Mutations in an antibody Fv directed at an Actinomycetes acetyltransferase

The site on this Actinomycetes acetyltransferase posed a problem of mixed chemistry. Acidic and basic side chains lay close together, interspersed with aromatic rings, a proline and exposed backbone, largely on loops and strands. A binder had to accommodate both signs of charge as well as nonpolar surface. All structures and binding effects described here were computed, and none was measured.

Target sequence: MSDIVVRPARPDELPAVGEVTVAAYRADGYLDDGDGRAYTRSLRDAARRAEHAHLLVAVDGAGELVGTATVAEPGSALAEMCGEGEAELRMVAVAPHARGRGVGESLTRASLDLACERGARRMVLCSLAAMTTAHRLYERLGFDRVPSRDWYTDGGLLLMAFTKDL

Starting Fv: VH: EVQLVQSGAEVKKPGASVKVSCKASGYIRKREILHWVRQAPGQGLEWIGGIQPHNSNTVYRRKFQGRVTMTADTSTSTVYMELSSLRSEDTAVYYCARNDGVFPFGVWGQGTLVTVSS VL: DVQVTQSPSSLSASVGDRVTITCRSSQSLLYGGGKNFLSWYLHKPGKAPQLLIYEASKRASGVPDRFSGSGSGTDFTLTISSLQPEDFATYYCMQYLTLPLTFGQGTKVEIK

Folding the sequences together gives this model.
Amino acid sequence: MSDIVVRPARPDELPAVGEVTVAAYRADGYLDDGDGRAYTRSLRDAARRAEHAHLLVAVDGAGELVGTATVAEPGSALAEMCGEGEAELRMVAVAPHARGRGVGESLTRASLDLACERGARRMVLCSLAAMTTAHRLYERLGFDRVPSRDWYTDGGLLLMAFTKDL
Amino acid sequence: EVQLVQSGAEVKKPGASVKVSCKASGYIRKREILHWVRQAPGQGLEWIGGIQPHNSNTVYRRKFQGRVTMTADTSTSTVYMELSSLRSEDTAVYYCARNDGVFPFGVWGQGTLVTVSS
Amino acid sequence: DVQVTQSPSSLSASVGDRVTITCRSSQSLLYGGGKNFLSWYLHKPGKAPQLLIYEASKRASGVPDRFSGSGSGTDFTLTISSLQPEDFATYYCMQYLTLPLTFGQGTKVEIK
Repeated sequence: MSDIVVRPARPDELPAVGEVTVAAYRADGYLDDGDGRAYTRSLRDAARRAEHAHLLVAVDGAGELVGTATVAEPGSALAEMCGEGEAELRMVAVAPHARGRGVGESLTRASLDLACERGARRMVLCSLAAMTTAHRLYERLGFDRVPSRDWYTDGGLLLMAFTKDL
Repeated sequence: EVQLVQSGAEVKKPGASVKVSCKASGYIRKREILHWVRQAPGQGLEWIGGIQPHNSNTVYRRKFQGRVTMTADTSTSTVYMELSSLRSEDTAVYYCARNDGVFPFGVWGQGTLVTVSS
Repeated sequence: DVQVTQSPSSLSASVGDRVTITCRSSQSLLYGGGKNFLSWYLHKPGKAPQLLIYEASKRASGVPDRFSGSGSGTDFTLTISSLQPEDFATYYCMQYLTLPLTFGQGTKVEIK
């Protein structure tokens, strides 16, 4: 935890960010259904995320990339739910071998700081119902569940909405 | 000024179908869900189901599964609910509703009376 | 499915009375030790329902402060501290933690 640094991704890191994102999601079984192939391409495309959003990386003391998060703003191609005065946290991923070291928390806190610095009044996110470890992290960090903002993937899976005032 | 405006009252015979429309005064947001709720005379409110217009995903209460179809036309900001094989107990006022941020069913249409009689 | 049951089904009251309506859920509506996803609506004949209370205890925009909600888990209460002429209506609770969304049977508040 003390050796984890969160910062903007560099252009030469984008392929590695894409692979860490896919590896993390695949390890948790989130890519096993029929929609998984299209979503895998989206997760791997870190260059598109960096173009349309703020792409953060977590790096350990050895310089290894161990996680990533994406902060989108209203009007971005990557914004699914955020509106005026909000920022949106997407595609939080921690490399499987780096789990249990607080990387997800470090990424989320840095994302909240970035959103606040950029003038957002609220961070929003949505998370699949199966992502129970992520739900517990968000609750611990002060996110509130907001069922009235839930929505569904094209494949019919529930996306649970969470918000945090900044 | 967010409004939902519904189609007018309908009188139907048992066994027929009815299609009720609900038009939003503005555009329907990308991830918005439009819900349908009914109230039969002397009865309580009953949720029928909902539609997410931009991907056409629907969810129906089990009791209506097989008789209800919800569709949307995002170009006109309109959703539709069709109920088939009508029975006298389907006589009710039908409402469309949507959430408003944290407010569950913060916005409602004015209601559409559907009367099923022989 | 989560069932919600209201009590009483009807009551008679006078302007100025305190009115209490209860709603009991077959399952807890408390998410993660935090908020309870129960809402209350007012409904008059010929009008659309109106949201009064969300998250069990929060007033929706523009709702007078004589309306208050309380409770947690499975037991919830709507209180009208001093009934006004416009409050004679039917009141519904609804759970919105999970699908299907389910309403209570309603409580009709009638003039005595």

Binder residues carry the prefix H: (heavy chain) or L: (light chain), and unprefixed residues belong to the target. Numbering is sequential along each chain and follows no antibody scheme. Each mutation was made on the template, meaning the best design at that point, beginning with the starting Fv.

Trial 1. Put simply, H:Val102→Trp was predicted to make the Fv bind far less tightly. The CDR-H3 valine had formed a hydrogen bond to Ser148 through its backbone. With tryptophan, the complex could not be modelled reliably, so no new contacts could be assigned. The indole may have been too bulky for a position whose main chain lay so near the target. The template was unchanged.

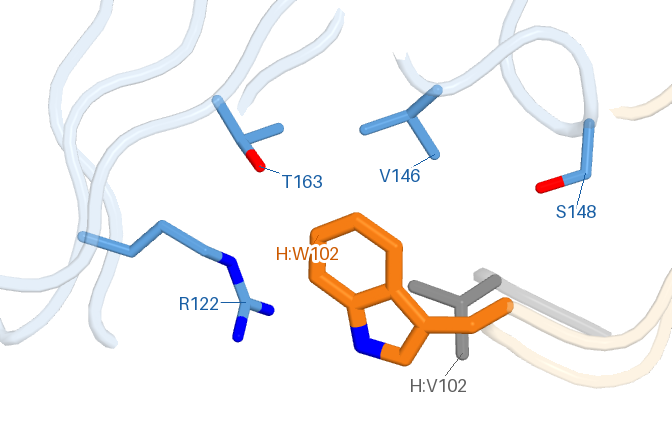
H:Val102→Trp near Arg122, Val146 and Ser148, with the old side chain in gray, the new one in orange and target residues in blue. The close-ups each come from a single predicted structure, whose polar contacts are dashed; the text counts only contacts that most of the models share.

Trial 2. H:Gly101→Asp made predicted binding stronger. In CDR-H3, glycine had offered only a backbone hydrogen bond to Ser148. Aspartate kept this bond and added salt bridges to Arg122 and Arg149. It also came near the acidic Glu86, but attraction to the arginines apparently outweighed that repulsion. This design became the template.

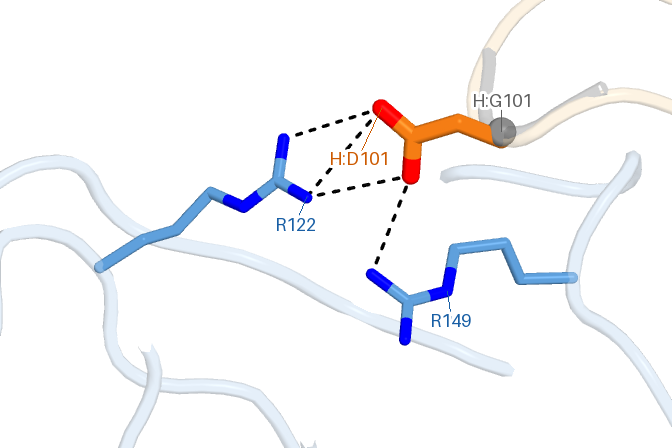
H:Gly101→Asp with target residues Arg122 and Arg149.

Trial 3. Here H:Arg31→Glu lowered predicted binding sharply. The CDR-H1 arginine had rested against Glu80 and Trp151 and formed a salt bridge with Glu80. The mutant adopted a different pose, in which glutamate contacted Met81, Arg149 and Trp151 and paired with Arg149. Placing an acid beside Glu80 probably disfavored the original arrangement, and the new salt bridge did not appear to compensate. The mutation was discarded.

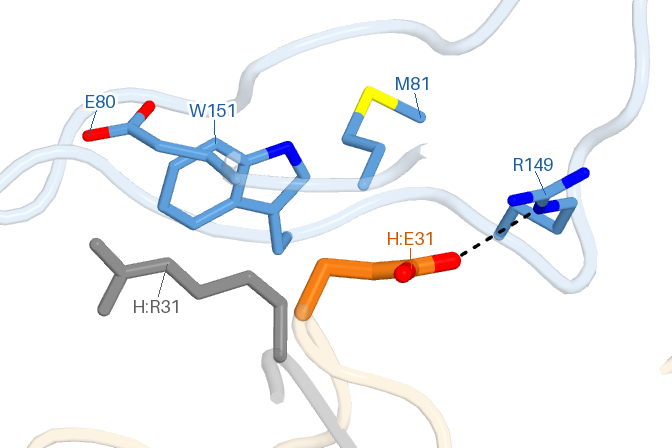
H:Arg31→Glu with target residues Glu80, Met81, Arg149 and Trp151.

Trial 4. Introducing L:Phe37→Leu gave a large decline in computed binding. The CDR-L1 phenyl ring had covered Arg145 and Pro147, whereas leucine reached only Pro147. Nearby, L:Tyr31 lost its contacts with Glu139 and Phe162 and gained a hydrogen bond to Arg145, while H:Lys30 gained contact with Glu80. The flat ring may have both shielded the arginine and helped position the neighboring tyrosine. Phenylalanine was retained.

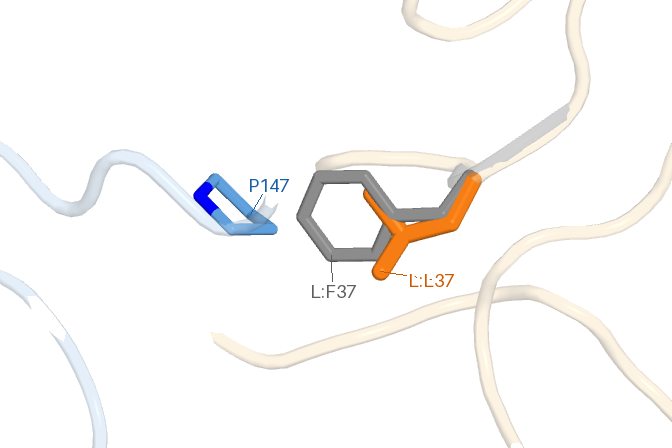
L:Phe37→Leu with target Pro147, the old binder superimposed on the new pose.

Trial 5. In short, H:Asn57→Val was predicted to make the Fv hold the target more tightly. The CDR-H2 asparagine had formed a hydrogen bond to the backbone of Thr153. Valine gave this up and lay against Tyr152 and Asp154. Nonpolar contact beside the tyrosine was plausibly worth more than a hydrogen bond for which water could compete. The mutation joined H:Asp101 in the template.

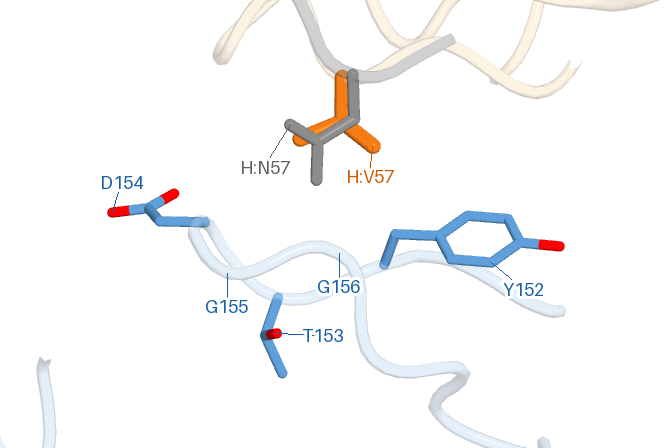
H:Asn57→Val with the target segment from Tyr152 to Gly156.

Trial 6. L:Phe37→Met made modelled binding much weaker. Methionine kept the contact with Pro147 but not that with Arg145, and L:Tyr31 again separated from Glu139. In the heavy chain, H:Val59 lost Tyr152, while H:Gln52 reached Trp151 and H:Val102 reached Val146. A flexible hydrophobic chain seemed no better a substitute for the ring than leucine had been. The template stood.

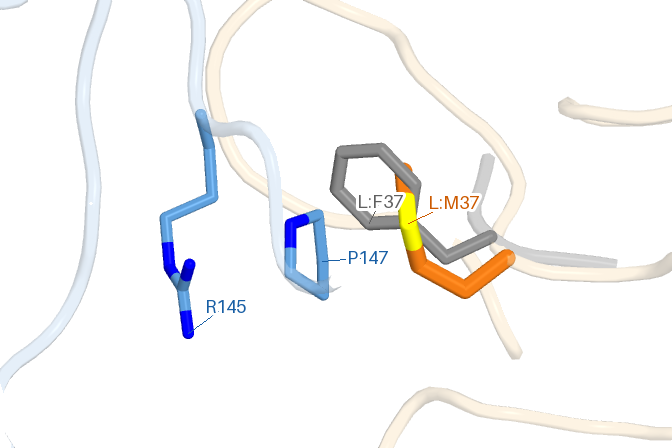
L:Phe37→Met with target residues Arg145 and Pro147.

Trial 7. Here H:Arg31→Tyr kept predicted binding about steady. Tyrosine lay against Glu80 and Trp151 as arginine had, but could not form the salt bridge. This suggested that a positive charge was dispensable provided that the side chain covered the same surface without repelling Glu80. Arginine remained in the template.

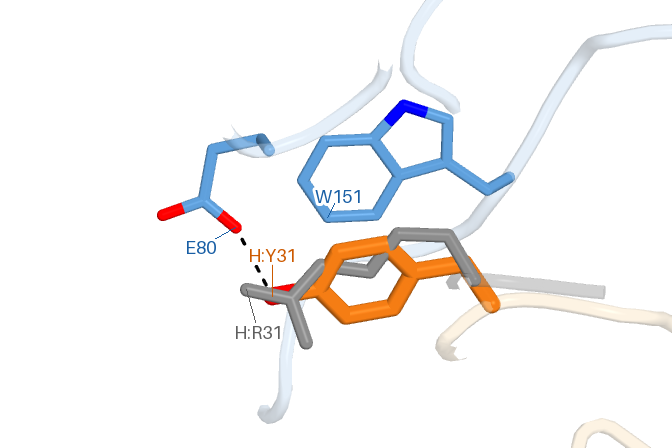
H:Arg31→Tyr with target residues Glu80 and Trp151.

Trial 8. Introducing H:Asn55→Pro produced no clear shift in computed binding. Hydrogen bonds from this CDR-H2 position to Asp154 and the Tyr152 backbone gave way to packing against Trp151 and Asp154. Elsewhere, H:Lys30 gained contact with Glu80, H:Val57 lost Asp154, and H:Val102 lost its backbone bond to Ser148. Gains and losses may have roughly cancelled, and the mutation was not adopted.

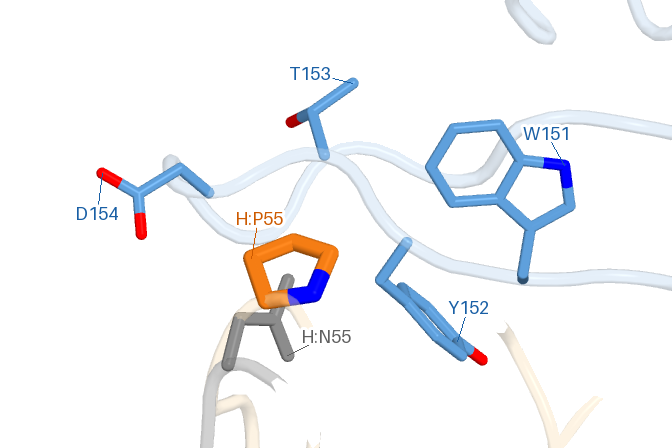
H:Asn55→Pro with the target segment from Trp151 to Asp154.

Trial 9. Put simply, L:Tyr31→Leu was predicted to loosen the hold of the Fv on the target. The CDR-L1 tyrosine had contacted Glu139, Arg145, Met160 and Phe162 and formed a hydrogen bond with Glu139. Leucine retained only Arg145, and H:Val57 also lost contact with Asp154. Being shorter and lacking a hydroxyl, leucine presumably could not span this partly polar, partly hydrophobic patch. Tyrosine was kept.

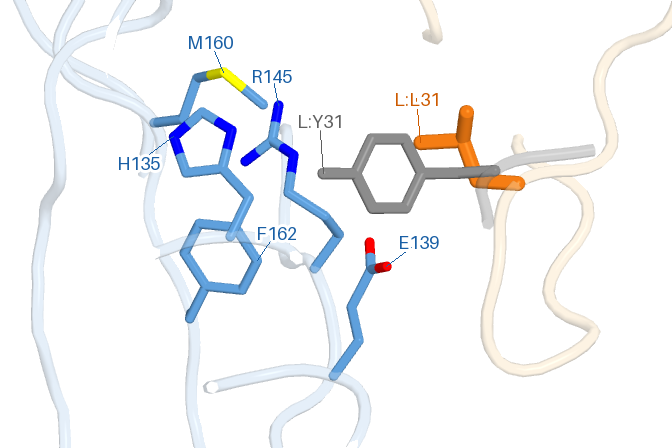
L:Tyr31→Leu with target residues His135, Glu139, Arg145, Met160 and Phe162.

Trial 10. H:Arg29→Gln made predicted binding essentially no different. The CDR-H1 arginine had sat near the similarly charged Arg149. Glutamine removed that pairing but made no persistent contact of its own, and H:Val57 gained contact with Gly156. Any repulsion between the arginines was therefore probably mild. The template was not replaced.

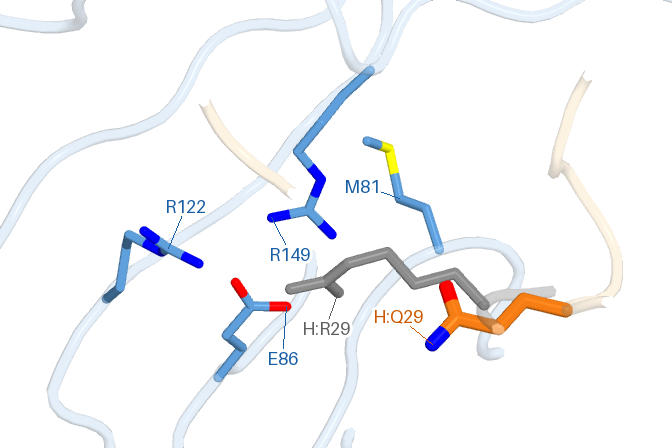
H:Arg29→Gln with target residues Met81, Glu86, Arg122 and Arg149.

Trial 11. Here H:Val102→Ile held modelled binding roughly level. Isoleucine preserved the backbone hydrogen bond to Ser148 and extended to touch Val146. The position evidently had room for a modestly larger aliphatic group, although the added contact brought no discernible benefit. Valine was retained.

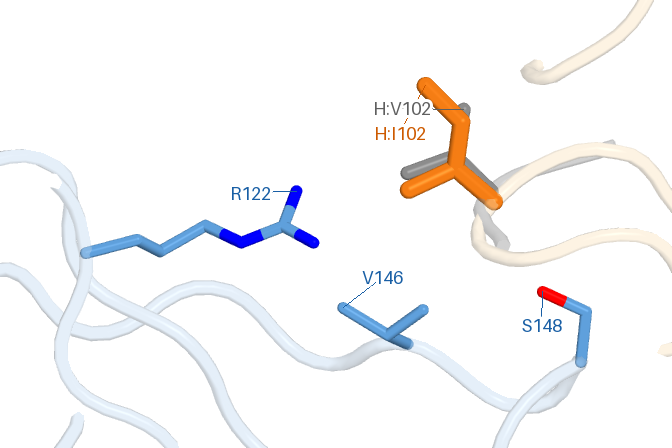
H:Val102→Ile with target residues Arg122, Val146 and Ser148.

Trial 12. Introducing L:Phe37→Val led to a steep fall in predicted binding. Valine touched Pro147 but not Arg145. In the same loop, L:Tyr31 no longer packed against Glu139 and L:Lys35 lost its salt bridge with Asp144, while elsewhere L:Leu99 gained contact with Tyr152. As with leucine and methionine, the losses spread beyond the mutated residue, consistent with the ring supporting the fit of CDR-L1. The mutation was rejected.

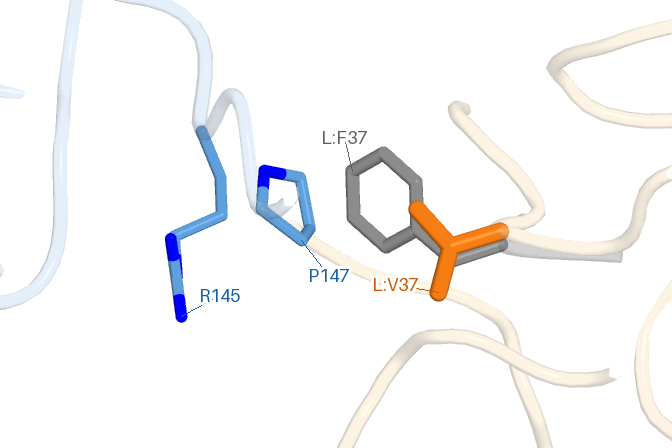
L:Phe37→Val with target residues Arg145 and Pro147.

Trial 13. In brief, L:Tyr96→His was predicted to make the Fv bind much less tightly. The CDR-L3 tyrosine had rested on Pro147, which histidine only grazed. H:Val102 also lost its backbone bond to Ser148, while H:Gln52 gained contact with Trp151. Aromatic faces pack well against proline rings, and the smaller, more polar imidazole was probably a poorer partner. The template kept its tyrosine.

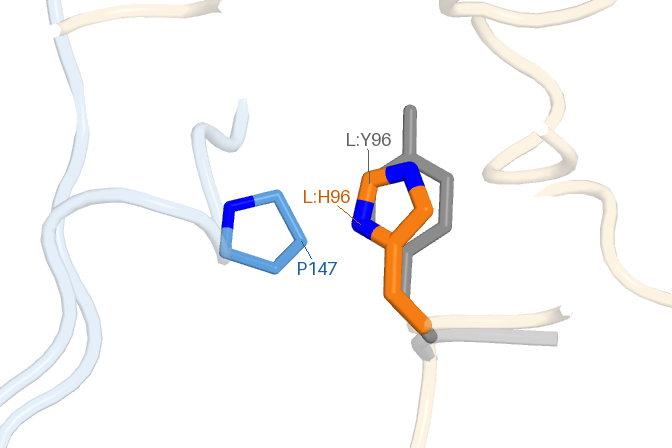
L:Tyr96→His with target Pro147.

Trial 14. H:Asn55→Asp made no appreciable difference to computed binding. Aspartate lost the hydrogen bonds to Asp154 and the Tyr152 backbone, retaining only marginal contact with either residue. H:Val57 lost Tyr152 and H:Val102 lost its bond to Ser148, whereas H:Lys30 reached Glu80 and L:Leu99 reached Tyr152. Together with the proline variant, this implied that the hydrogen bonds of H:Asn55 were not essential. The template was unchanged.

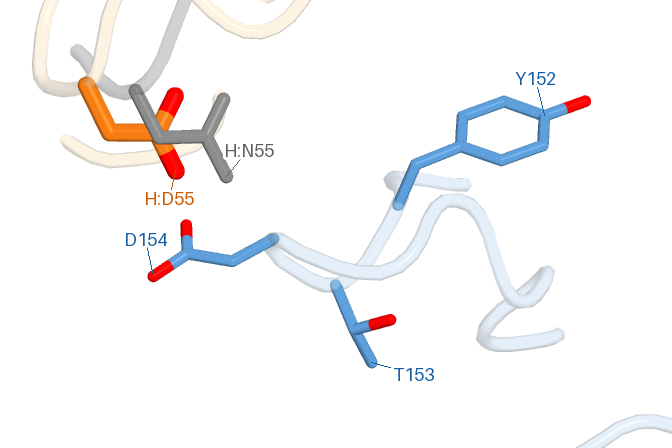
H:Asn55→Asp with target residues Tyr152, Thr153 and Asp154.

Trial 15. Here H:Arg31→Lys left predicted binding about where it had been. Lysine maintained the packing against Glu80 and Trp151 but, despite its charge, did not reproduce the salt bridge. The result agreed with the tyrosine variant in suggesting that the ion pair contributed little. The mutation was not carried forward.

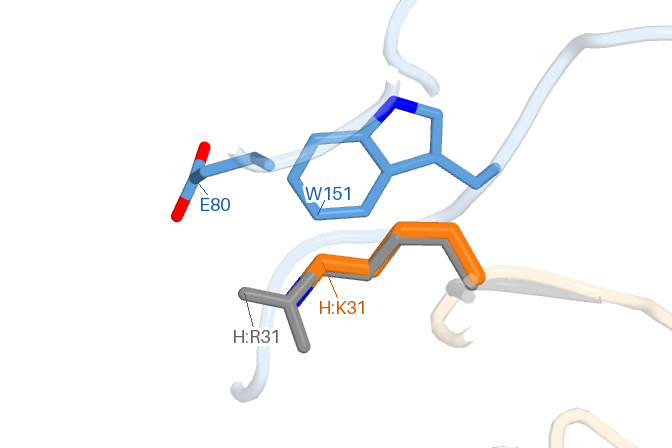
H:Arg31→Lys with target residues Glu80 and Trp151.

Trial 16. Introducing H:Val102→Leu brought no real shift in modelled binding. Like isoleucine, leucine kept the backbone hydrogen bond to Ser148 and added contact with Val146. The exact shape of a medium-sized aliphatic side chain thus seemed to matter little here. Valine stayed in the template.

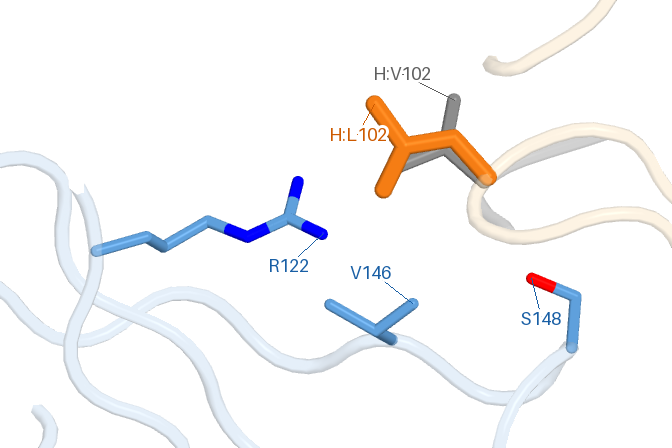
H:Val102→Leu with target residues Arg122, Val146 and Ser148.

The best design carried H:Asn57→Val/H:Gly101→Asp. It was predicted to bind far better than the starting Fv, and its interface was modelled with confidence.

Final Fv: VH: EVQLVQSGAEVKKPGASVKVSCKASGYIRKREILHWVRQAPGQGLEWIGGIQPHNSVTVYRRKFQGRVTMTADTSTSTVYMELSSLRSEDTAVYYCARNDDVFPFGVWGQGTLVTVSS VL: DVQVTQSPSSLSASVGDRVTITCRSSQSLLYGGGKNFLSWYLHKPGKAPQLLIYEASKRASGVPDRFSGSGSGTDFTLTISSLQPEDFATYYCMQYLTLPLTFGQGTKVEIK

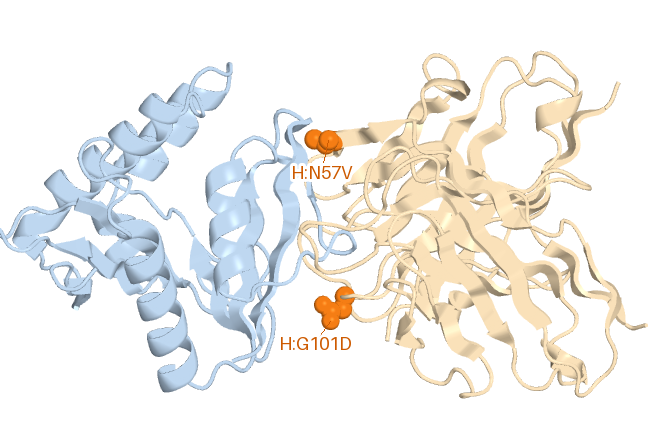
The final complex, with the target in pale blue, the binder in pale orange and the side chains of H:Val57 and H:Asp101 as orange spheres.

Taken together, the predictions favored aromatic side chains at three light-chain positions: L:Phe37 over Arg145 and Pro147, L:Tyr96 against Pro147, and L:Tyr31 spanning Glu139, Arg145, Met160 and Phe162. In the heavy chain, they favored an acid at H:101 to pair with Arg122 and Arg149, and a small branched hydrophobic residue at H:57 beside Tyr152. The final model also placed H:Ile33, H:Gln52 and H:Val59 around Tyr152, H:Asn99 at Ser148 and L:Lys35 at Asp144, but their contributions were not tested.

Other positions allowed more freedom. Arginine, lysine or tyrosine served at H:31, and valine, isoleucine or leucine at H:102. Proline or aspartate at H:55 and glutamine at H:29 were likewise tolerated without gain. The predictions argued against an acid at H:31 facing Glu80, a side chain as bulky as tryptophan at H:102, aliphatic replacements for the rings at L:31 and L:37, and histidine in place of L:Tyr96.